User: An arginine in a loop of mycothiol acetyltransferase sits among acidic residues, at a site where a nanobody is modelled.

Target sequence: MSAEALPTVTVRPVRDVDAEALGRVHAKCWHETYDHLISTATLEAVSPKRLAELWTHWASQGEEYRMSAALVDGEIVGFVGSGPARDDNPPAERELYFIYLLDAWHGTGIGQRLFEAAVAAGERCYLWVAEDNPRAHRFYARNGFTLDGASQQEPFLGETIKEVRFVR

Starting nanobody: QLQLVESGGGLVQPGGSLRLSCEASGFLSSRDSMYWYRQAPGKQRELVAFIRPRDPIDYADSVKGRFTISRDNAKNTVYLQMNSLRPEDTAIYYCVTVKNSGSGSNIYWGKGTPVTVSS

A model of the two together, with the target as the first chain:
Amino acid sequence: MSAEALPTVTVRPVRDVDAEALGRVHAKCWHETYDHLISTATLEAVSPKRLAELWTHWASQGEEYRMSAALVDGEIVGFVGSGPARDDNPPAERELYFIYLLDAWHGTGIGQRLFEAAVAAGERCYLWVAEDNPRAHRFYARNGFTLDGASQQEPFLGETIKEVRFVR
Amino acid sequence: QLQLVESGGGLVQPGGSLRLSCEASGFLSSRDSMYWYRQAPGKQRELVAFIRPRDPIDYADSVKGRFTISRDNAKNTVYLQMNSLRPEDTAIYYCVTVKNSGSGSNIYWGKGTPVTVSS
């Protein structure tokens, strides 16, 4: 009896052909992340097809945008995006736009590999994150981020979500 | 829930102009991305013009010099001024807004407004 092979993990830049899979994984990551803040009915109404159209656009942007996917045995399980600051008067020139990993793959080191694909060692960076997301807060703290005291209220999927800013 | 309503489409002769408007039901800011897409019958949807956060603007090659995207955040409205229209510009035009939150982004699509360029 042969033992099952260890899974192959890859982190690479996103490609146009990834868009449909990214739309599905993106919708699932939102469901897993925000089920305590957003109703199940609203989360289930999120359209993977419309998210895939956004990914088609994001995959075509220039080098200043760092968009990567994590794959396990050829299947996308997470993604990350960073690029130029979107806020006026930003605390750093690079913003981490998002980092998501399906729950099944948390605690495996894949999230760290995704982060490192988007933000170089020693590179200053900032992000906004929901205040009520303790797992994400612990991840950012481990990566040298600290709260800078800024907060905002943002509409998201029919709710108003308080977000706080991390900088490193 | 943010809703987008397009208006200003219609029938126009080649060489004519139209101004499309897209009114959002909620607040828009310089942090948000604004897009116009179009889809001709039987074709894939294509990007026409967009505004990135903090106002970088770009266009599809086929419309550069003829179309202008702009926004008025005080009115929560995005515009597409279309000049020198051609029959190949015939399509349904969709307004798309990406609201950027810190934990992610959400994309909102309008219902579309039809534009026909015909003699």

How do they meet?

Expert: That arginine, target R86, lies against binder R31 in CDR1, P53 and R54 in CDR2, and N100 in CDR3. Numbering runs sequentially along each chain, without an antibody scheme. All structures and outcomes here are computed predictions, untested by experiment.

User: Each trial edits the best design so far, the working design. What does R31W/S101N/N106P do?

Expert: Predicted affinity decreases sharply. Binder R31 normally forms salt bridges with target D87 and E95, while binder S101 hydrogen-bonds to target E163. The variant cannot be placed reliably, and no single edit can be blamed.

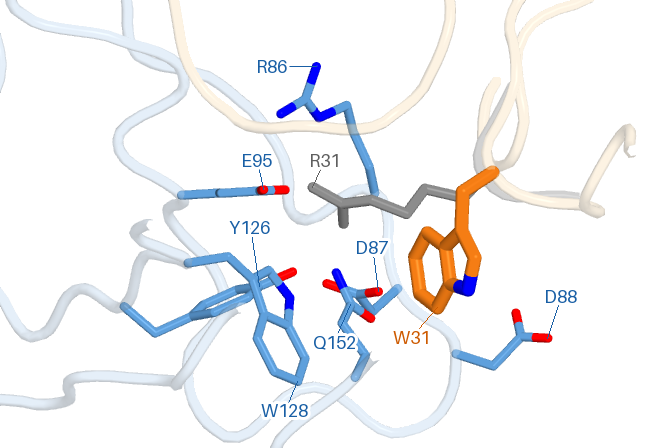
R31W overlaid on the earlier pose near target R86, D87 and E95, with the old side chain gray, the new orange and target residues blue. These views use one predicted model apiece and draw its polar contacts as dashes; the description keeps to bonds found in a majority of the models.

User: And R31N alone?

Expert: Predicted binding is much weaker, with no dependable pose. Short, neutral asparagine cannot form arginine's salt bridges, which suggests they anchor the nanobody.

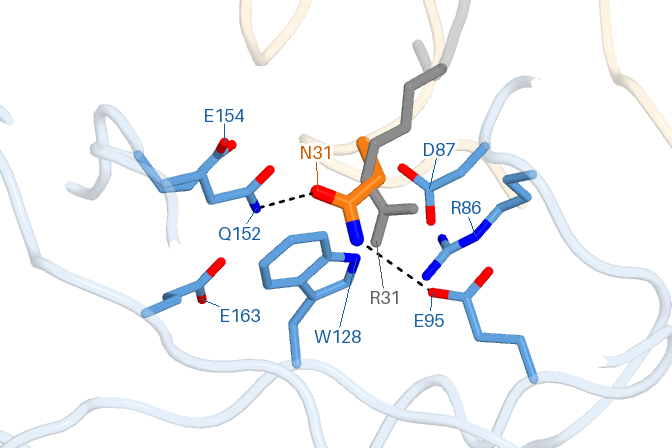
R31N near target R86, D87 and E95.

User: What about R52Y in CDR2?

Expert: Predicted affinity decreases greatly. The arginine pairs with target E64 and rests against Y65; with tyrosine, the binding arrangement is uncertain. Lost charge or added bulk could be responsible.

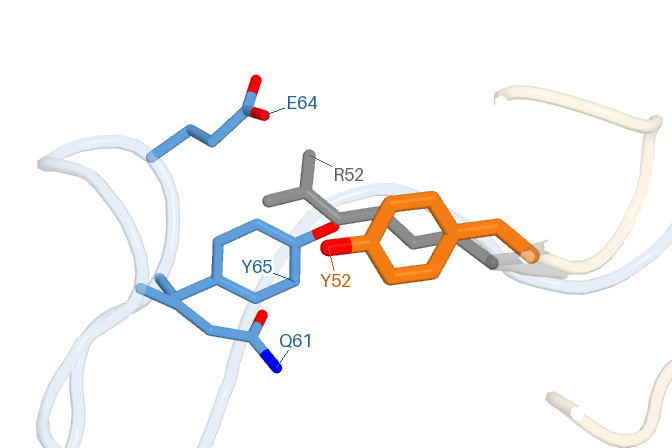
R52Y overlaid on the earlier pose beside target Q61, E64 and Y65.

User: And P56R, in the same loop?

Expert: Predicted affinity increases. Proline has no lasting target contact, whereas arginine forms a salt bridge with target E64, hydrogen-bonds to Y65 and touches P84. Binder V98 and I107 also settle against target H57. P56R enters the working design.

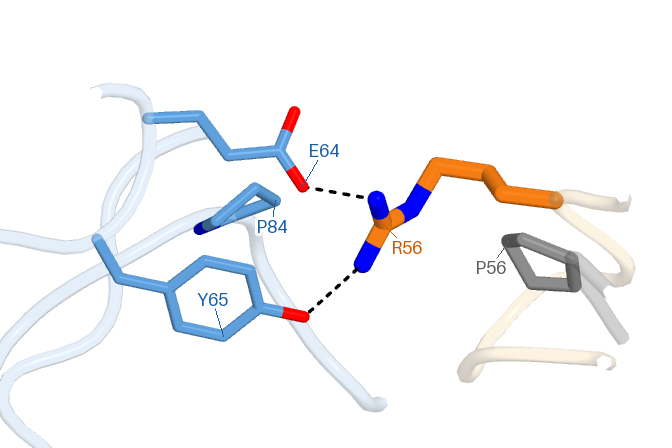
P56R beside target E64, Y65 and P84.

User: How does R31Y/R54V/G102Y fare?

Expert: Predicted binding is far weaker, and no trustworthy pose emerges. The edits remove arginines paired with target D87, E95 and E93, and enlarge a glycine whose backbone bonds to target E163. Any of these could contribute.

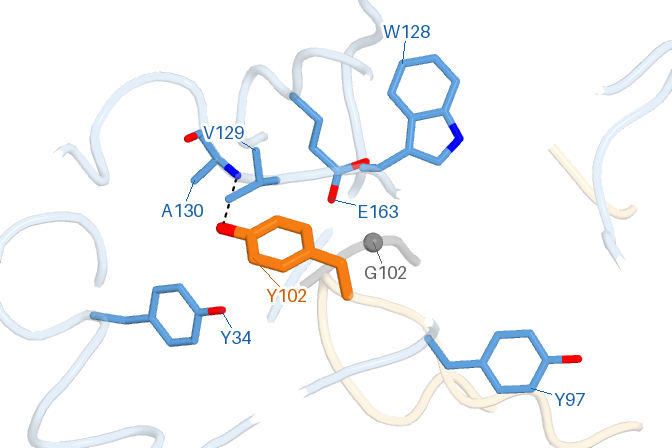
G102Y near target Y34, W128 and E163.

User: What about V98G/G104E/S105T in CDR3?

Expert: Predicted affinity decreases steeply, leaving the placement uncertain. Glycine removes the side chain resting on target H57, and glutamate may put charge near the nonpolar rings of target W30 and F156.

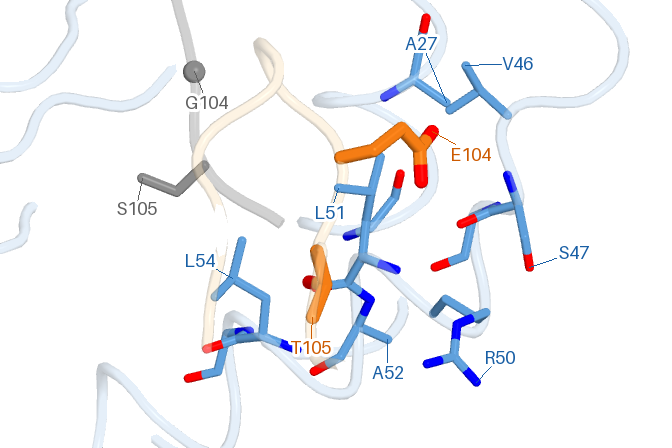
S105T and G104E overlaid on the earlier pose near target V46, R50 and L54.

User: And S101D/S103M/S105K?

Expert: Predicted binding is much weaker, without a reliable pose. Binder S101 touches target E154, so aspartate may be repelled. Binder S103 hydrogen-bonds to target E163 and binder S105 touches target W58; longer side chains might not fit there.

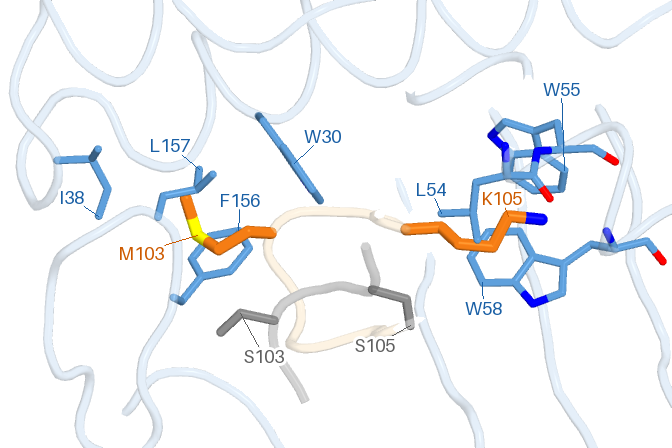
S105K and S103M overlaid on the earlier pose near target W30, W58 and F156.

User: What does R52K/G104L do?

Expert: Predicted binding is stronger. Glycine only grazes target W30 and F156, while leucine nestles against both and Y34, plausibly burying nonpolar surface. Lysine hydrogen-bonds to target Q61 and Y65, though here it lacks arginine's salt bridge to E64. Their contributions cannot be separated, and both carry forward.

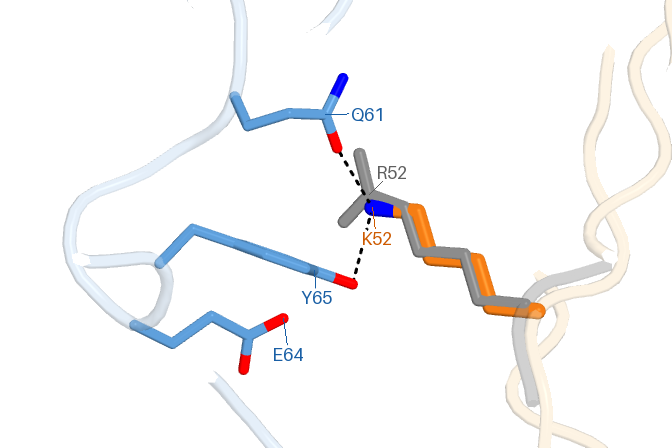
R52K beside target Q61, E64 and Y65.

User: What happens with R31G?

Expert: Predicted affinity decreases sharply. Glycine loses the salt bridges to target D87 and E95 and scarcely reaches R86, and the nanobody shifts. As with R31N, this suggests that pairing with those acids outweighs any repulsion from target R86.

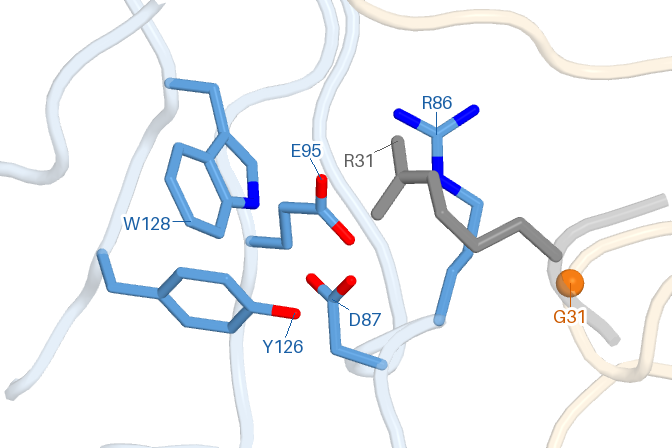
R31G near target R86, D87 and E95.

User: And Y35F/I107V?

Expert: Predicted binding is weaker. In CDR1, phenylalanine still touches target H57 but lacks the hydroxyl that bonds to it. In CDR3, valine still touches target R50 but loses isoleucine's backbone bond there and its contacts with E53, L54 and H57. Either trimming could matter.

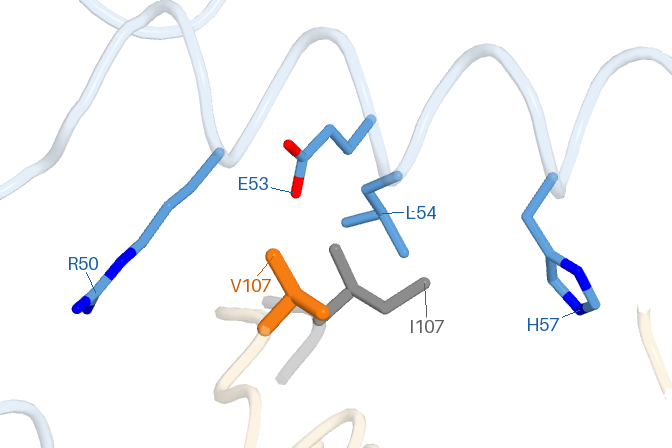
I107V beside target R50, E53, L54 and H57.

User: How about S103N?

Expert: Predicted affinity is essentially unchanged. Asparagine keeps the backbone bond to target E163 and trades the side-chain bond for one to Y34, apparently an even exchange. The working design keeps serine.

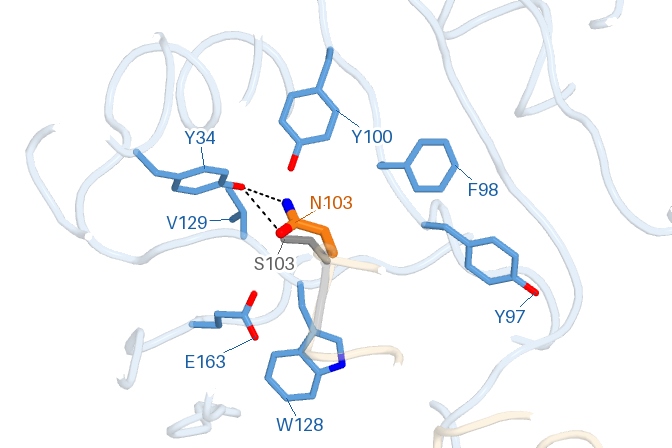
S103N near target Y34, Y100 and E163.

User: And K52W?

Expert: Predicted binding is far weaker. Tryptophan spreads across target H57, W58, Q61 and Y65 and bonds to H57, but lysine's hydrogen bonds disappear. Binder Y35 also loses its bond to target H57, and binder R31 swaps target E95 for E154. The large ring seems to disturb interactions elsewhere.

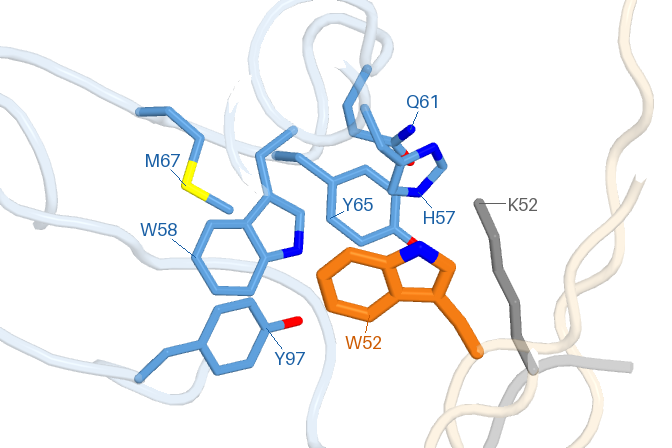
K52W among target H57, W58, Q61 and Y65.

User: What about M34S/D55N/N106L?

Expert: Predicted affinity increases greatly. Binder N106 rests on target R50, whereas leucine reaches the hydrophobic cluster of target W30, V46, F156 and L157. That is a plausible cause, but the other edits, despite making no persistent target contact, could help shape CDR1 and CDR2. All three join the working design.

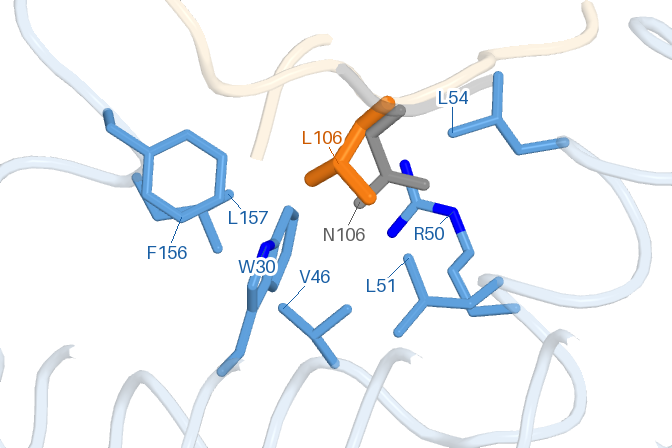
N106L among target W30, V46, F156 and L157.

User: What does R56F do?

Expert: Predicted binding stays about the same. Phenylalanine gives up the salt bridge to target E64 and the contact with P84, so the contacts do not explain this. Perhaps part of P56R's benefit comes from removing proline. Arginine stays.

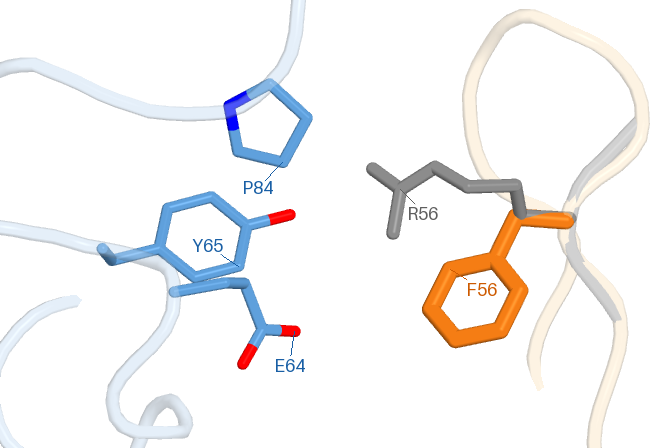
R56F beside target E64, Y65 and P84.

User: And S30Y/R31L/R54F?

Expert: Predicted affinity decreases heavily, and the variant has no credible placement. The original residues hydrogen-bond to target D88 and pair with D87, E95 and E93. Largely nonpolar replacements probably suit this acidic patch poorly.

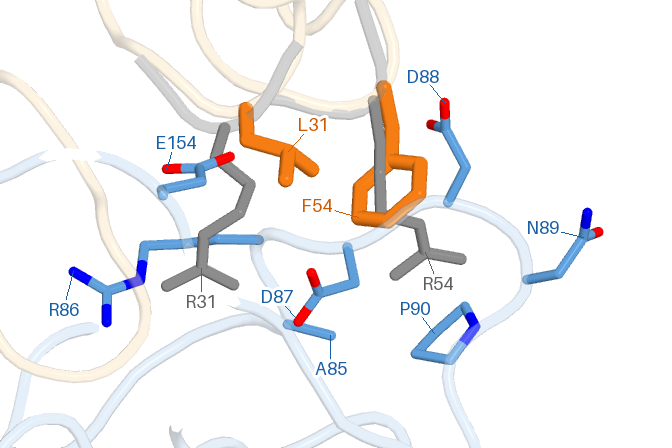
R54F and R31L overlaid on the earlier pose near target R86, D87 and P90.

User: How does Y35K/R56I/S101P fare?

Expert: Predicted binding is weaker. Lysine preserves the contacts with target H57, but isoleucine leaves E64, and proline exchanges a bond to the P155 backbone for one to Q152. Binder K52 also loses its bonds to target Q61 and Y65, so the cost may be shared.

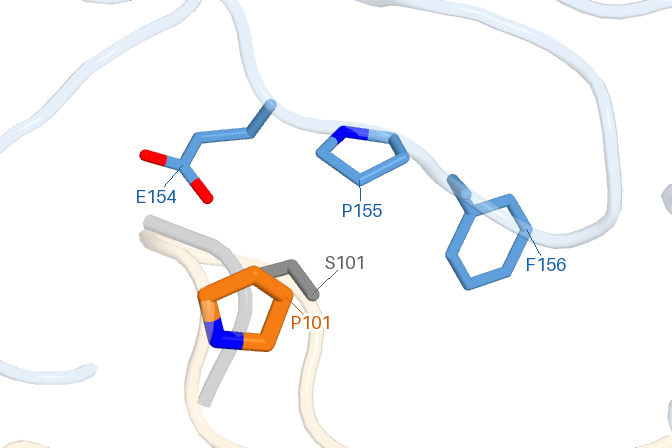
S101P beside target E154, P155 and F156.

User: What about V98M/G102Q/Y108W?

Expert: Predicted affinity decreases. Methionine adds contact with target L54 and W58, glutamine reaches W128 and E163, and tryptophan stays on R50. However, hydrogen bonds from binder positions 30, 101 and 102 to target D88, P155 and R86 vanish, which may outweigh the added packing.

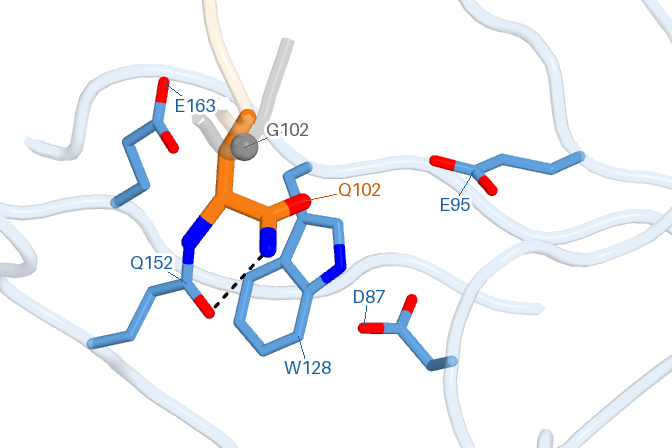
G102Q near target W128, Q152 and E163.

User: And R31H/G102N/L104F?

Expert: Predicted binding is much weaker. Histidine hydrogen-bonds to target D87 but forms no salt bridges, asparagine bonds to target E163 instead of R86, and phenylalanine misses target Y34. The result fits the other edits at binder position 31, though this trial isolates no cause.

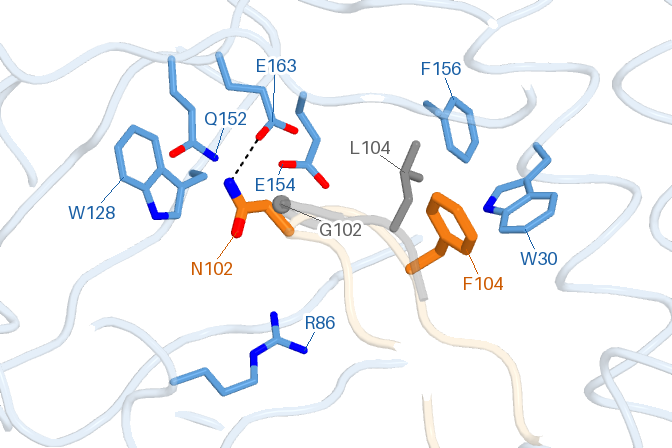
L104F and G102N near target W30, W128, F156 and E163.

User: Which design comes out best?

Expert: The one carrying M34S/R52K/D55N/P56R/G104L/N106L. Its predicted binding is far stronger than the starting nanobody's, and its interface is modelled with confidence.

Its sequence: QLQLVESGGGLVQPGGSLRLSCEASGFLSSRDSSYWYRQAPGKQRELVAFIKPRNRIDYADSVKGRFTISRDNAKNTVYLQMNSLRPEDTAIYYCVTVKNSGSLSLIYWGKGTPVTVSS

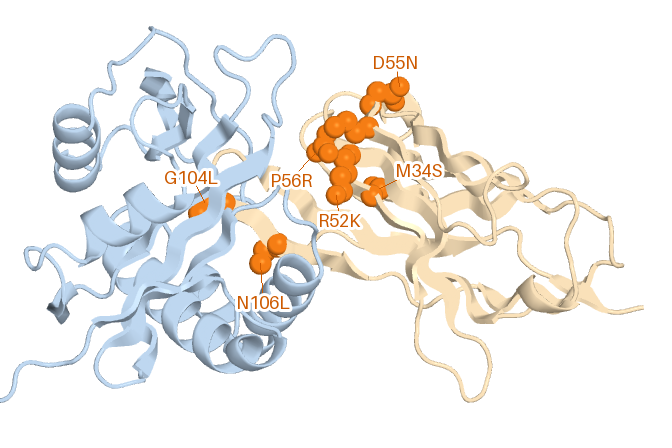
The whole final complex, with the target pale blue, the binder pale orange and side chains that differ from the start as orange spheres.

User: What does this target want from a binder?

Expert: The predictions favor positive charge facing the target's acids. The clearest case is binder R31, paired with target D87 and E95. Binder R54 reaches target E93, and binder K52 and R56 both pair with target E64 in the final model. Position 52 suits lysine or arginine, while 56 also tolerates phenylalanine.

In CDR3, they favor leucines at 104 and 106 against the hydrophobic patch around target W30 and F156, although neither is tested alone. They also favor keeping binder Y35, V98 and I107 around target H57, and small or polar residues at binder positions 101 to 103 for hydrogen bonding.

They disfavor replacing binder R31, putting an aromatic ring at 52, or adding bulk at the expense of existing hydrogen bonds and salt bridges.